# Fitting an antibody to a bacterial UPF0235 protein

This site posed a mixed chemical problem: hydrophobic side chains lay on helices among lysines and arginines. A binder had to cover the nonpolar surface without stranding the neighboring charges. The target was the bacterial UPF0235 protein DDW17_04230, and the binder was an antibody Fv. All structures and binding effects here were computed rather than measured, and may be mistaken.

Target sequence: MVKIALKVITNAKKREIKMEGSSLKIKLISSPGEGKANQELVNFLSSMFGVKKSEIKIIRGEKERKKLLSLPLDEEVFRRIIEKIQRLQ

Starting Fv: VH: QVQLQQSGAELAKPGASVNLSCKASGYNLVFMPSHWVKQRPGQGLEWIGYIFPAFDKISYNQQFKDKATLTADKSSSTAYMQLSRLTYEDSSVYYCAREPVFITKNKPDDMVWGTGTTVTVSS VL: DVLMTQIPLSLPVSLGDQASISCRSSQNLDQSNGNSPLEWYLQKPGQSPKLLIYKVSNRASGVPDRFSGSGSGTDFTLKISRVEAEDLGVYYCFQSTKKSATFGSGTKLEIK

Binder residues are marked HC (heavy chain) or LC (light chain) and numbered sequentially along each chain. Unmarked residues belong to the target. The starting Fv served as the first lead.

## The H2 and H3 loops

The first mutant combined HC A54D and HC F55L. The alanine's backbone had hydrogen-bonded to R15, while the phenylalanine lay against R15, E16, I17, F44, M48, I85 and Q89. Predicted binding was reduced, and no reliable pose emerged. Leucine may have covered this broad patch less well, although the aspartate could also have contributed.

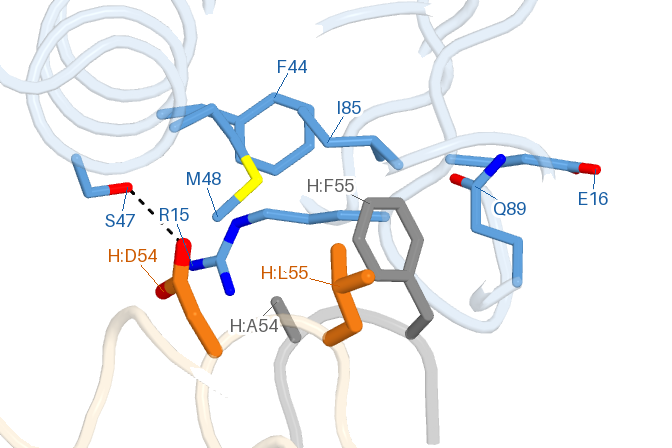
HC A54D and HC F55L near R15, F44 and I85, with old side chains gray, new ones orange and target residues blue. Throughout, dashed lines are the polar contacts of just the one model drawn; the text goes by what most predictions agree on, which may be fewer bonds.

HC E99I and HC F102G replaced a glutamate that touched L88 and formed a salt bridge with K84, and a ring resting on F49 and G50. The pair was predicted to destabilize the complex severely. The pose was uncertain, but losing both a charge partner and a whole nonpolar side chain was a plausible cause.

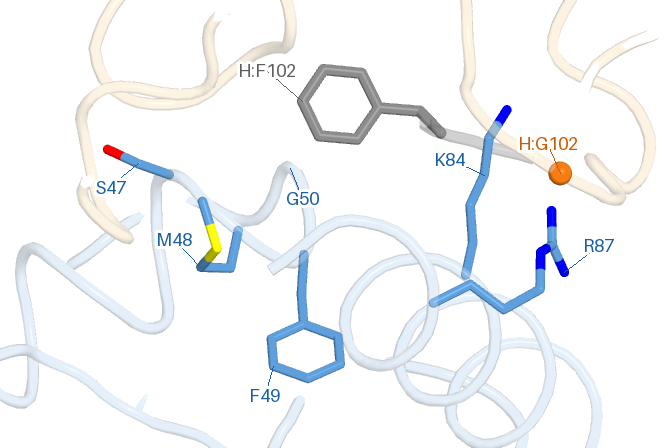
HC F102G near F49 and G50, overlaid on the lead's pose.

HC Y50F with HC F102Y removed one hydroxyl and added another. HC Y50 had contacted L88 and hydrogen-bonded to its backbone; HC F102 had covered F49 and G50. Predicted binding fell sharply, leaving no trustworthy pose. Phenylalanine could not supply the tyrosine's hydrogen bond, and the added hydroxyl may have lacked a partner.

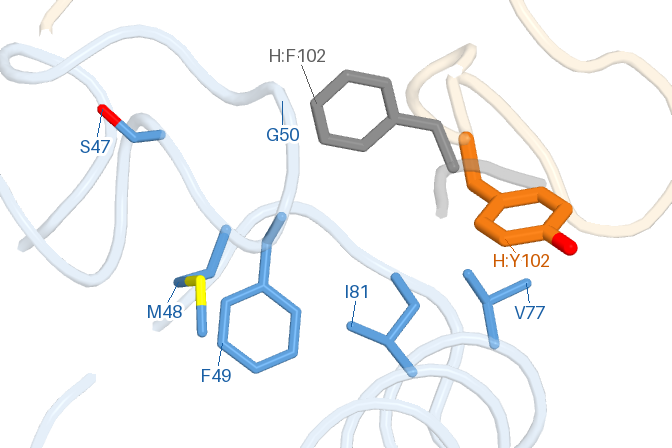
HC F102Y beside M48, F49 and G50.

Next came HC F55S and HC D56Q, at the ring spanning R15 to Q89 and the adjacent aspartate touching K14. Predicted binding was greatly reduced, with the placement unresolved. Serine probably left hydrophobic surface uncovered, while glutamine removed a negative charge near basic residues.

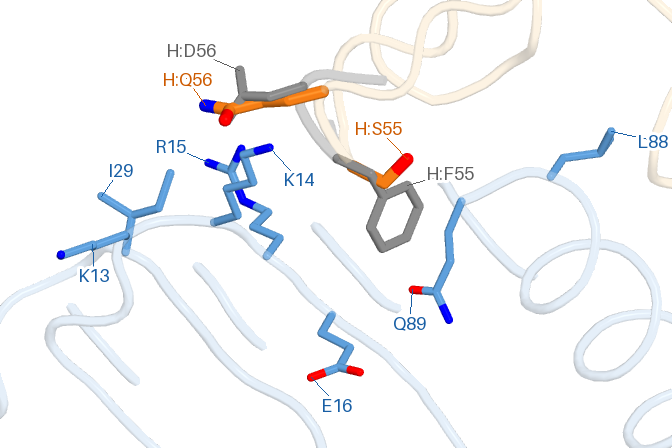
HC F55S and HC D56Q near K14, R15 and Q89, overlaid on the lead's pose.

HC F55L returned alongside HC P100I, which replaced a proline whose backbone hydrogen-bonded to K84. Strong destabilization was predicted, again without a dependable pose. Beyond the loss of the ring, removing proline may have loosened the loop presenting that hydrogen bond.

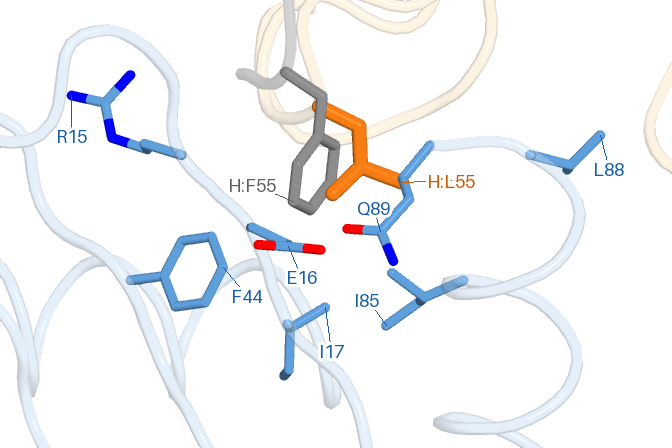
HC F55L near I17, F44 and I85, overlaid on the lead's pose.

HC F52Y and HC F55D altered neighboring rings, the first lying on M48, L88 and Q89, the second reaching I17, F44 and I85. This mutant was predicted to bind far more weakly and could not be placed reliably. Putting a hydroxyl and a carboxylate against largely nonpolar surface likely carried a desolvation cost.

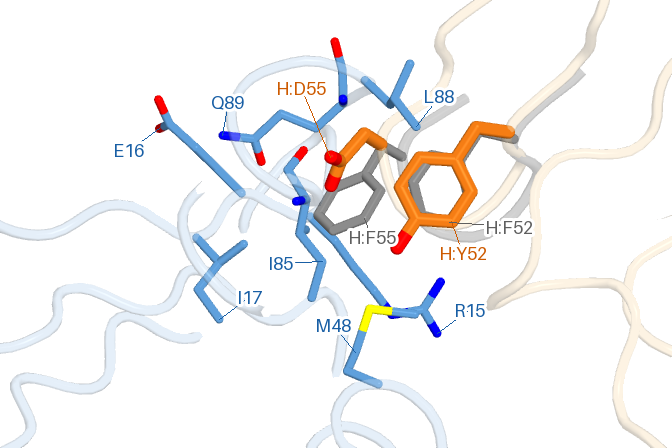
HC F52Y and HC F55D near M48, I85 and L88, overlaid on the lead's pose.

## The edge near V77 and its partner loops

HC F52I replaced the ring over M48, L88 and Q89, and HC I103L replaced a residue that only grazed V77. Predicted binding dropped steeply, and the pose was indeterminate. Both changes preserved hydrophobicity, which suggested that shape mattered too.

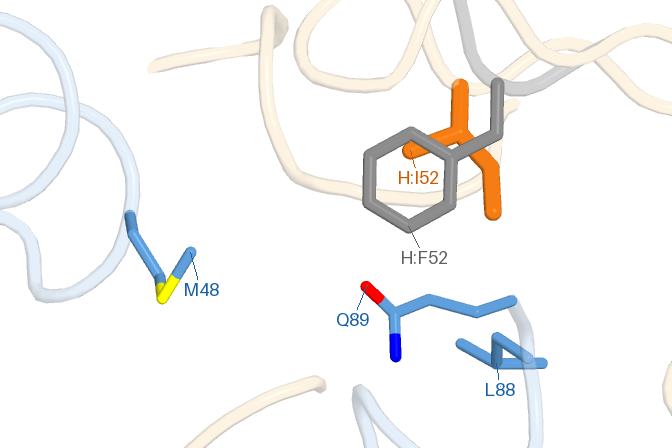
HC F52I beside M48, L88 and Q89.

HC F55E was paired with HC I103V, changing the ring against F44 and I85 and the isoleucine at the edge of V77. The result was a large predicted destabilization with no clear pose. Glutamate, like aspartate, probably suited the hydrophobic patch poorly.

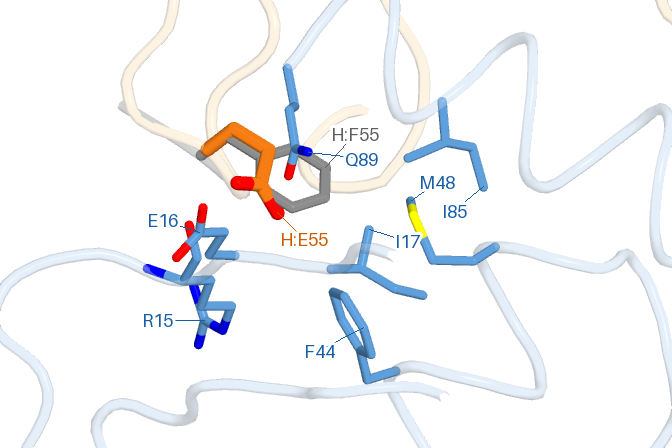
HC F55E near R15, F44 and I85, overlaid on the lead's pose.

HC I103V, at the same glancing V77 contact, was then combined with LC N35I, whose asparagine had no persistent target contact. Predicted binding was greatly improved, and this mutant became the current lead. The valine brushed V77 and I81, while LC I35 still made no lasting contact. HC V101 gained contact with I85, and HC F52 left Q89. The H3 loop may have seated better, but these modest shifts did not fully explain the gain or show which change produced it.

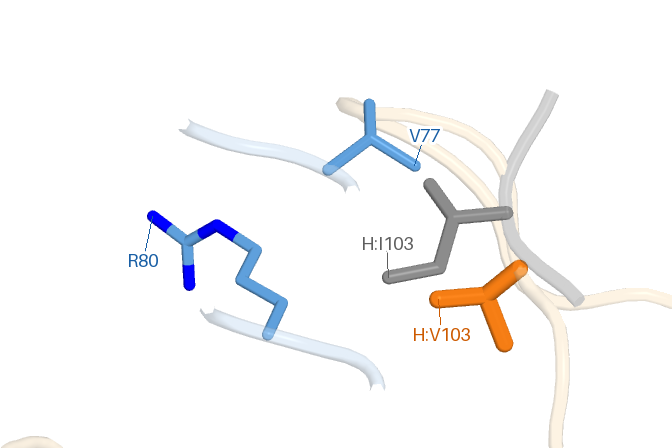
HC I103V near V77 and R80.

## Around L88

With both changes carried forward, HC P33S and HC F55G replaced a proline on L88 and the broadly contacting H2 ring. Predicted binding was much reduced, and the pose shifted. Serine still met L88, but glycine only skimmed M48. HC V30 reached G50 and HC A54 reached S47 and M48, while HC F31 left M48 and HC V101 left I85. The Fv had apparently lost an anchor.

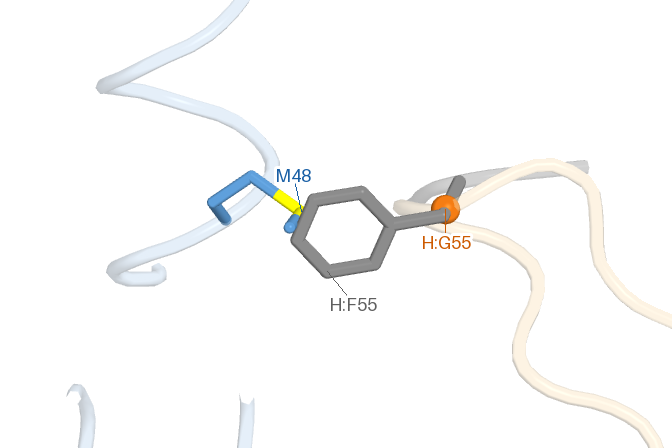
HC F55G near M48, with the lead overlaid on the mutant's pose.

HC P33L and HC Y50I changed two residues touching L88, including the one hydrogen-bonded to its backbone. They were predicted to destabilize the complex heavily. In a shifted pose, the leucine met K84, and the isoleucine touched L88 without the hydrogen bond. HC F52 moved from M48 to K84, and HC F55 left R15. Extra bulk and the missing hydroxyl could each have displaced the Fv.

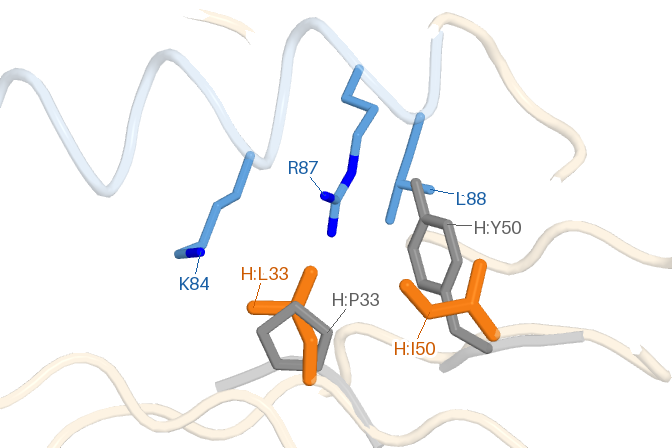
HC P33L and HC Y50I near K84, R87 and L88, with the lead overlaid on the mutant's pose.

HC Y50I was also tried with LC K98T, replacing the tyrosine on L88 and a lysine in slight contact with R87. Predicted binding was far below that of the current lead, with no settled pose. All three mutants lacking the HC Y50 hydroxyl had fared poorly, suggesting that its hydrogen bond mattered, though none isolated it.

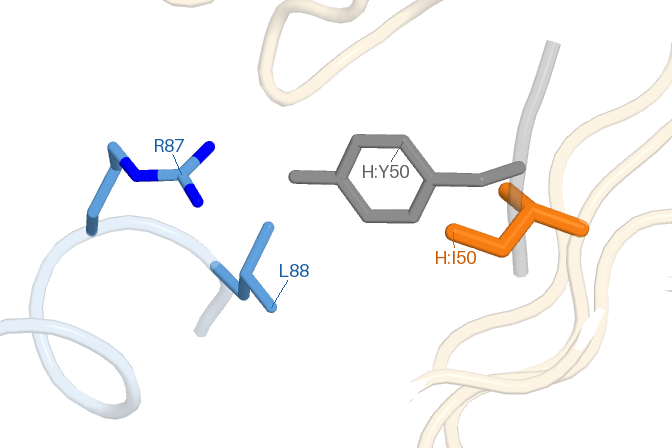
HC Y50I beside R87 and L88.

## The patch from F44 to G50 and the light-chain rim

HC F31L and LC N33P replaced a ring on F44, S47 and M48 and an asparagine grazing E83. Predicted binding was reduced. Leucine kept S47 and M48 but missed F44, and proline made no steady contact, although HC F52 regained Q89. The shorter leucine probably lacked the necessary reach.

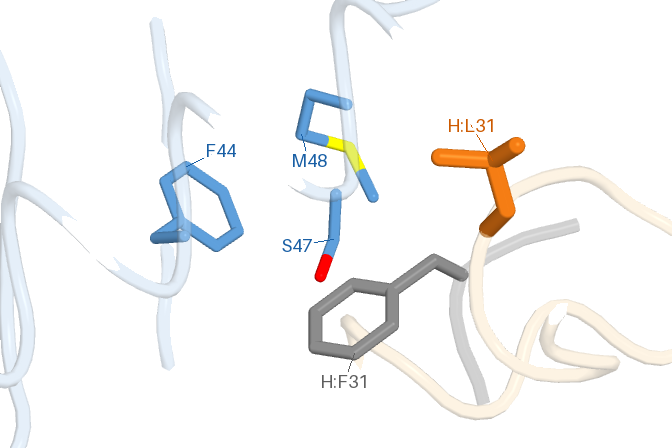
HC F31L beside F44, S47 and M48.

The same HC F31L change accompanied LC P37S, at a proline lightly touching R87. Here the predicted destabilization was large. Serine lay closer against R87, but leucine retained only S47. Losing both F44 and M48 may have explained the larger penalty, as could a more flexible L1 loop.

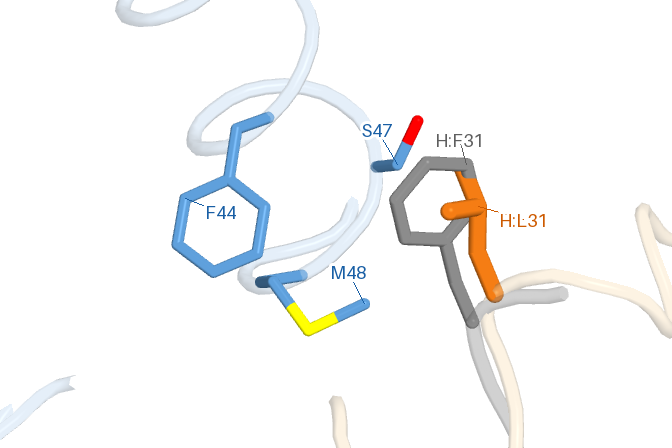
HC F31L with F44, S47 and M48.

HC A54K and HC F102Y replaced an alanine now just brushing R15 and a ring now covering F49, G50 and I81. Predicted binding was sharply reduced, and no pose was convincing. Lysine may have been repelled by R15, and the tyrosine hydroxyl may again have been poorly accommodated.

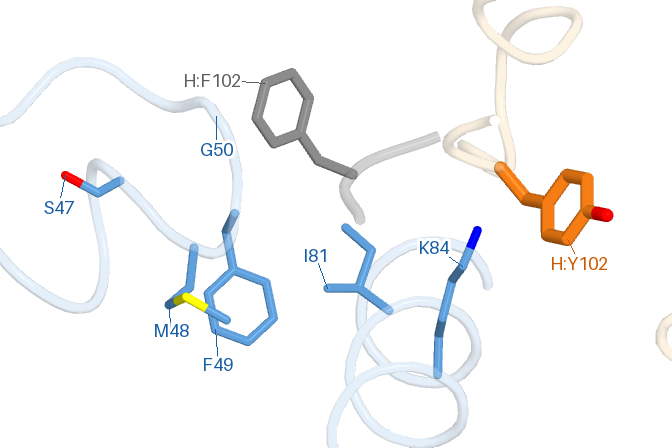
HC F102Y near F49, G50 and I81, overlaid on the lead's pose.

LC P37T and LC S96I both faced R87, which the proline grazed and the serine hydrogen-bonded through backbone and side chain. The complex was predicted to be much less stable. Threonine contacted R87, while isoleucine kept only the backbone bond and touched L88. HC F52 regained Q89, but HC V101 lost I85. The added packing apparently could not offset the lost polar bond or an altered loop shape.

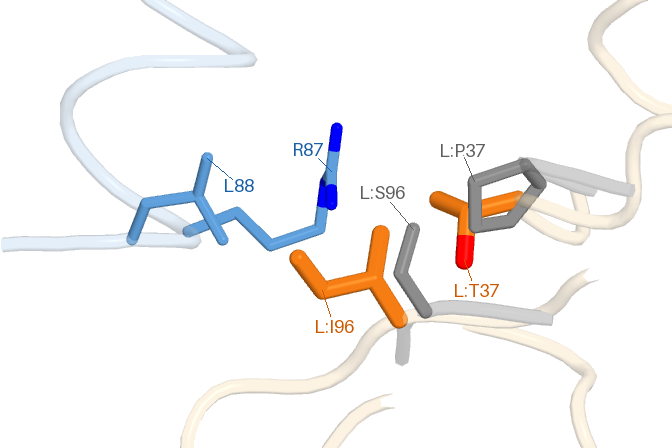
LC P37T and LC S96I beside R87 and L88.

HC P33A and HC F102V trimmed the proline on L88 and the ring on F49, G50 and I81. These changes were predicted to stabilize the complex, and the mutant became the current lead. Alanine kept L88, and valine kept F49 and G50. HC F52 gained I85 and Q89, and HC V103 gained R80, while HC F52 and HC F55 both left M48. Smaller nonpolar groups perhaps let the loops settle closer, though their separate effects remained unknown.

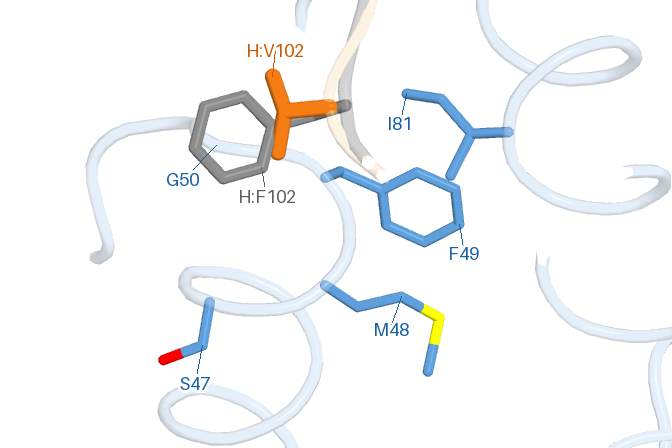
HC F102V near F49, G50 and I81.

## What this target wants

That last mutant was the best design, carrying HC P33A, HC F102V, HC I103V and LC N35I. Its modelled interface was confident, and its predicted binding was greatly improved over the start.

Final Fv: VH: QVQLQQSGAELAKPGASVNLSCKASGYNLVFMASHWVKQRPGQGLEWIGYIFPAFDKISYNQQFKDKATLTADKSSSTAYMQLSRLTYEDSSVYYCAREPVVVTKNKPDDMVWGTGTTVTVSS VL: DVLMTQIPLSLPVSLGDQASISCRSSQNLDQSNGISPLEWYLQKPGQSPKLLIYKVSNRASGVPDRFSGSGSGTDFTLKISRVEAEDLGVYYCFQSTKKSATFGSGTKLEIK

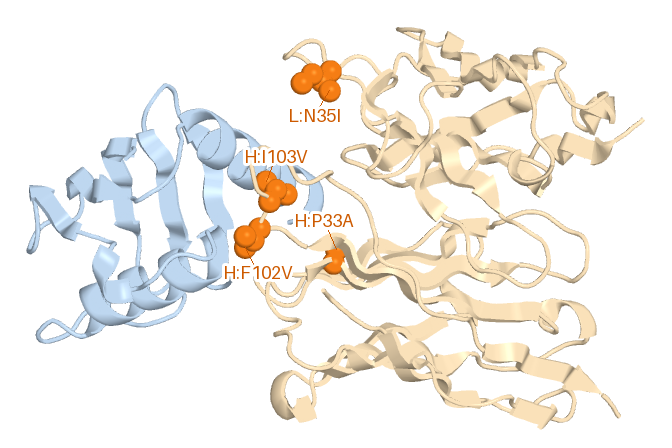
The final complex, with the target pale blue, the binder pale orange and changed side chains as orange spheres.

Every mutant held two changes, so individual preferences were inferences. The predictions favored aromatic anchors: HC F55 across I17, F44 and I85, HC F31 on F44 and M48, HC F52 on I85 and L88, and HC Y50 bonding to the L88 backbone. Compact nonpolar residues suited HC 33, 102 and 103.

Around this core, the final model placed acids against basic residues: HC D56 with R15, HC E99 with K84 and R87, and HC D109 with R80 and K84. HC K105 paired with D74, and HC P100 kept its backbone bond to K84. Like charges persisted, untested, between HC K74 and R15 and between LC K55 and R80.

The predictions argued against shrinking or charging the aromatic anchors, removing the hydroxyls of HC Y50 or LC S96, or replacing LC P37. They also disfavored bulk at HC 33, charge at HC 54, and glycine or tyrosine at HC 102.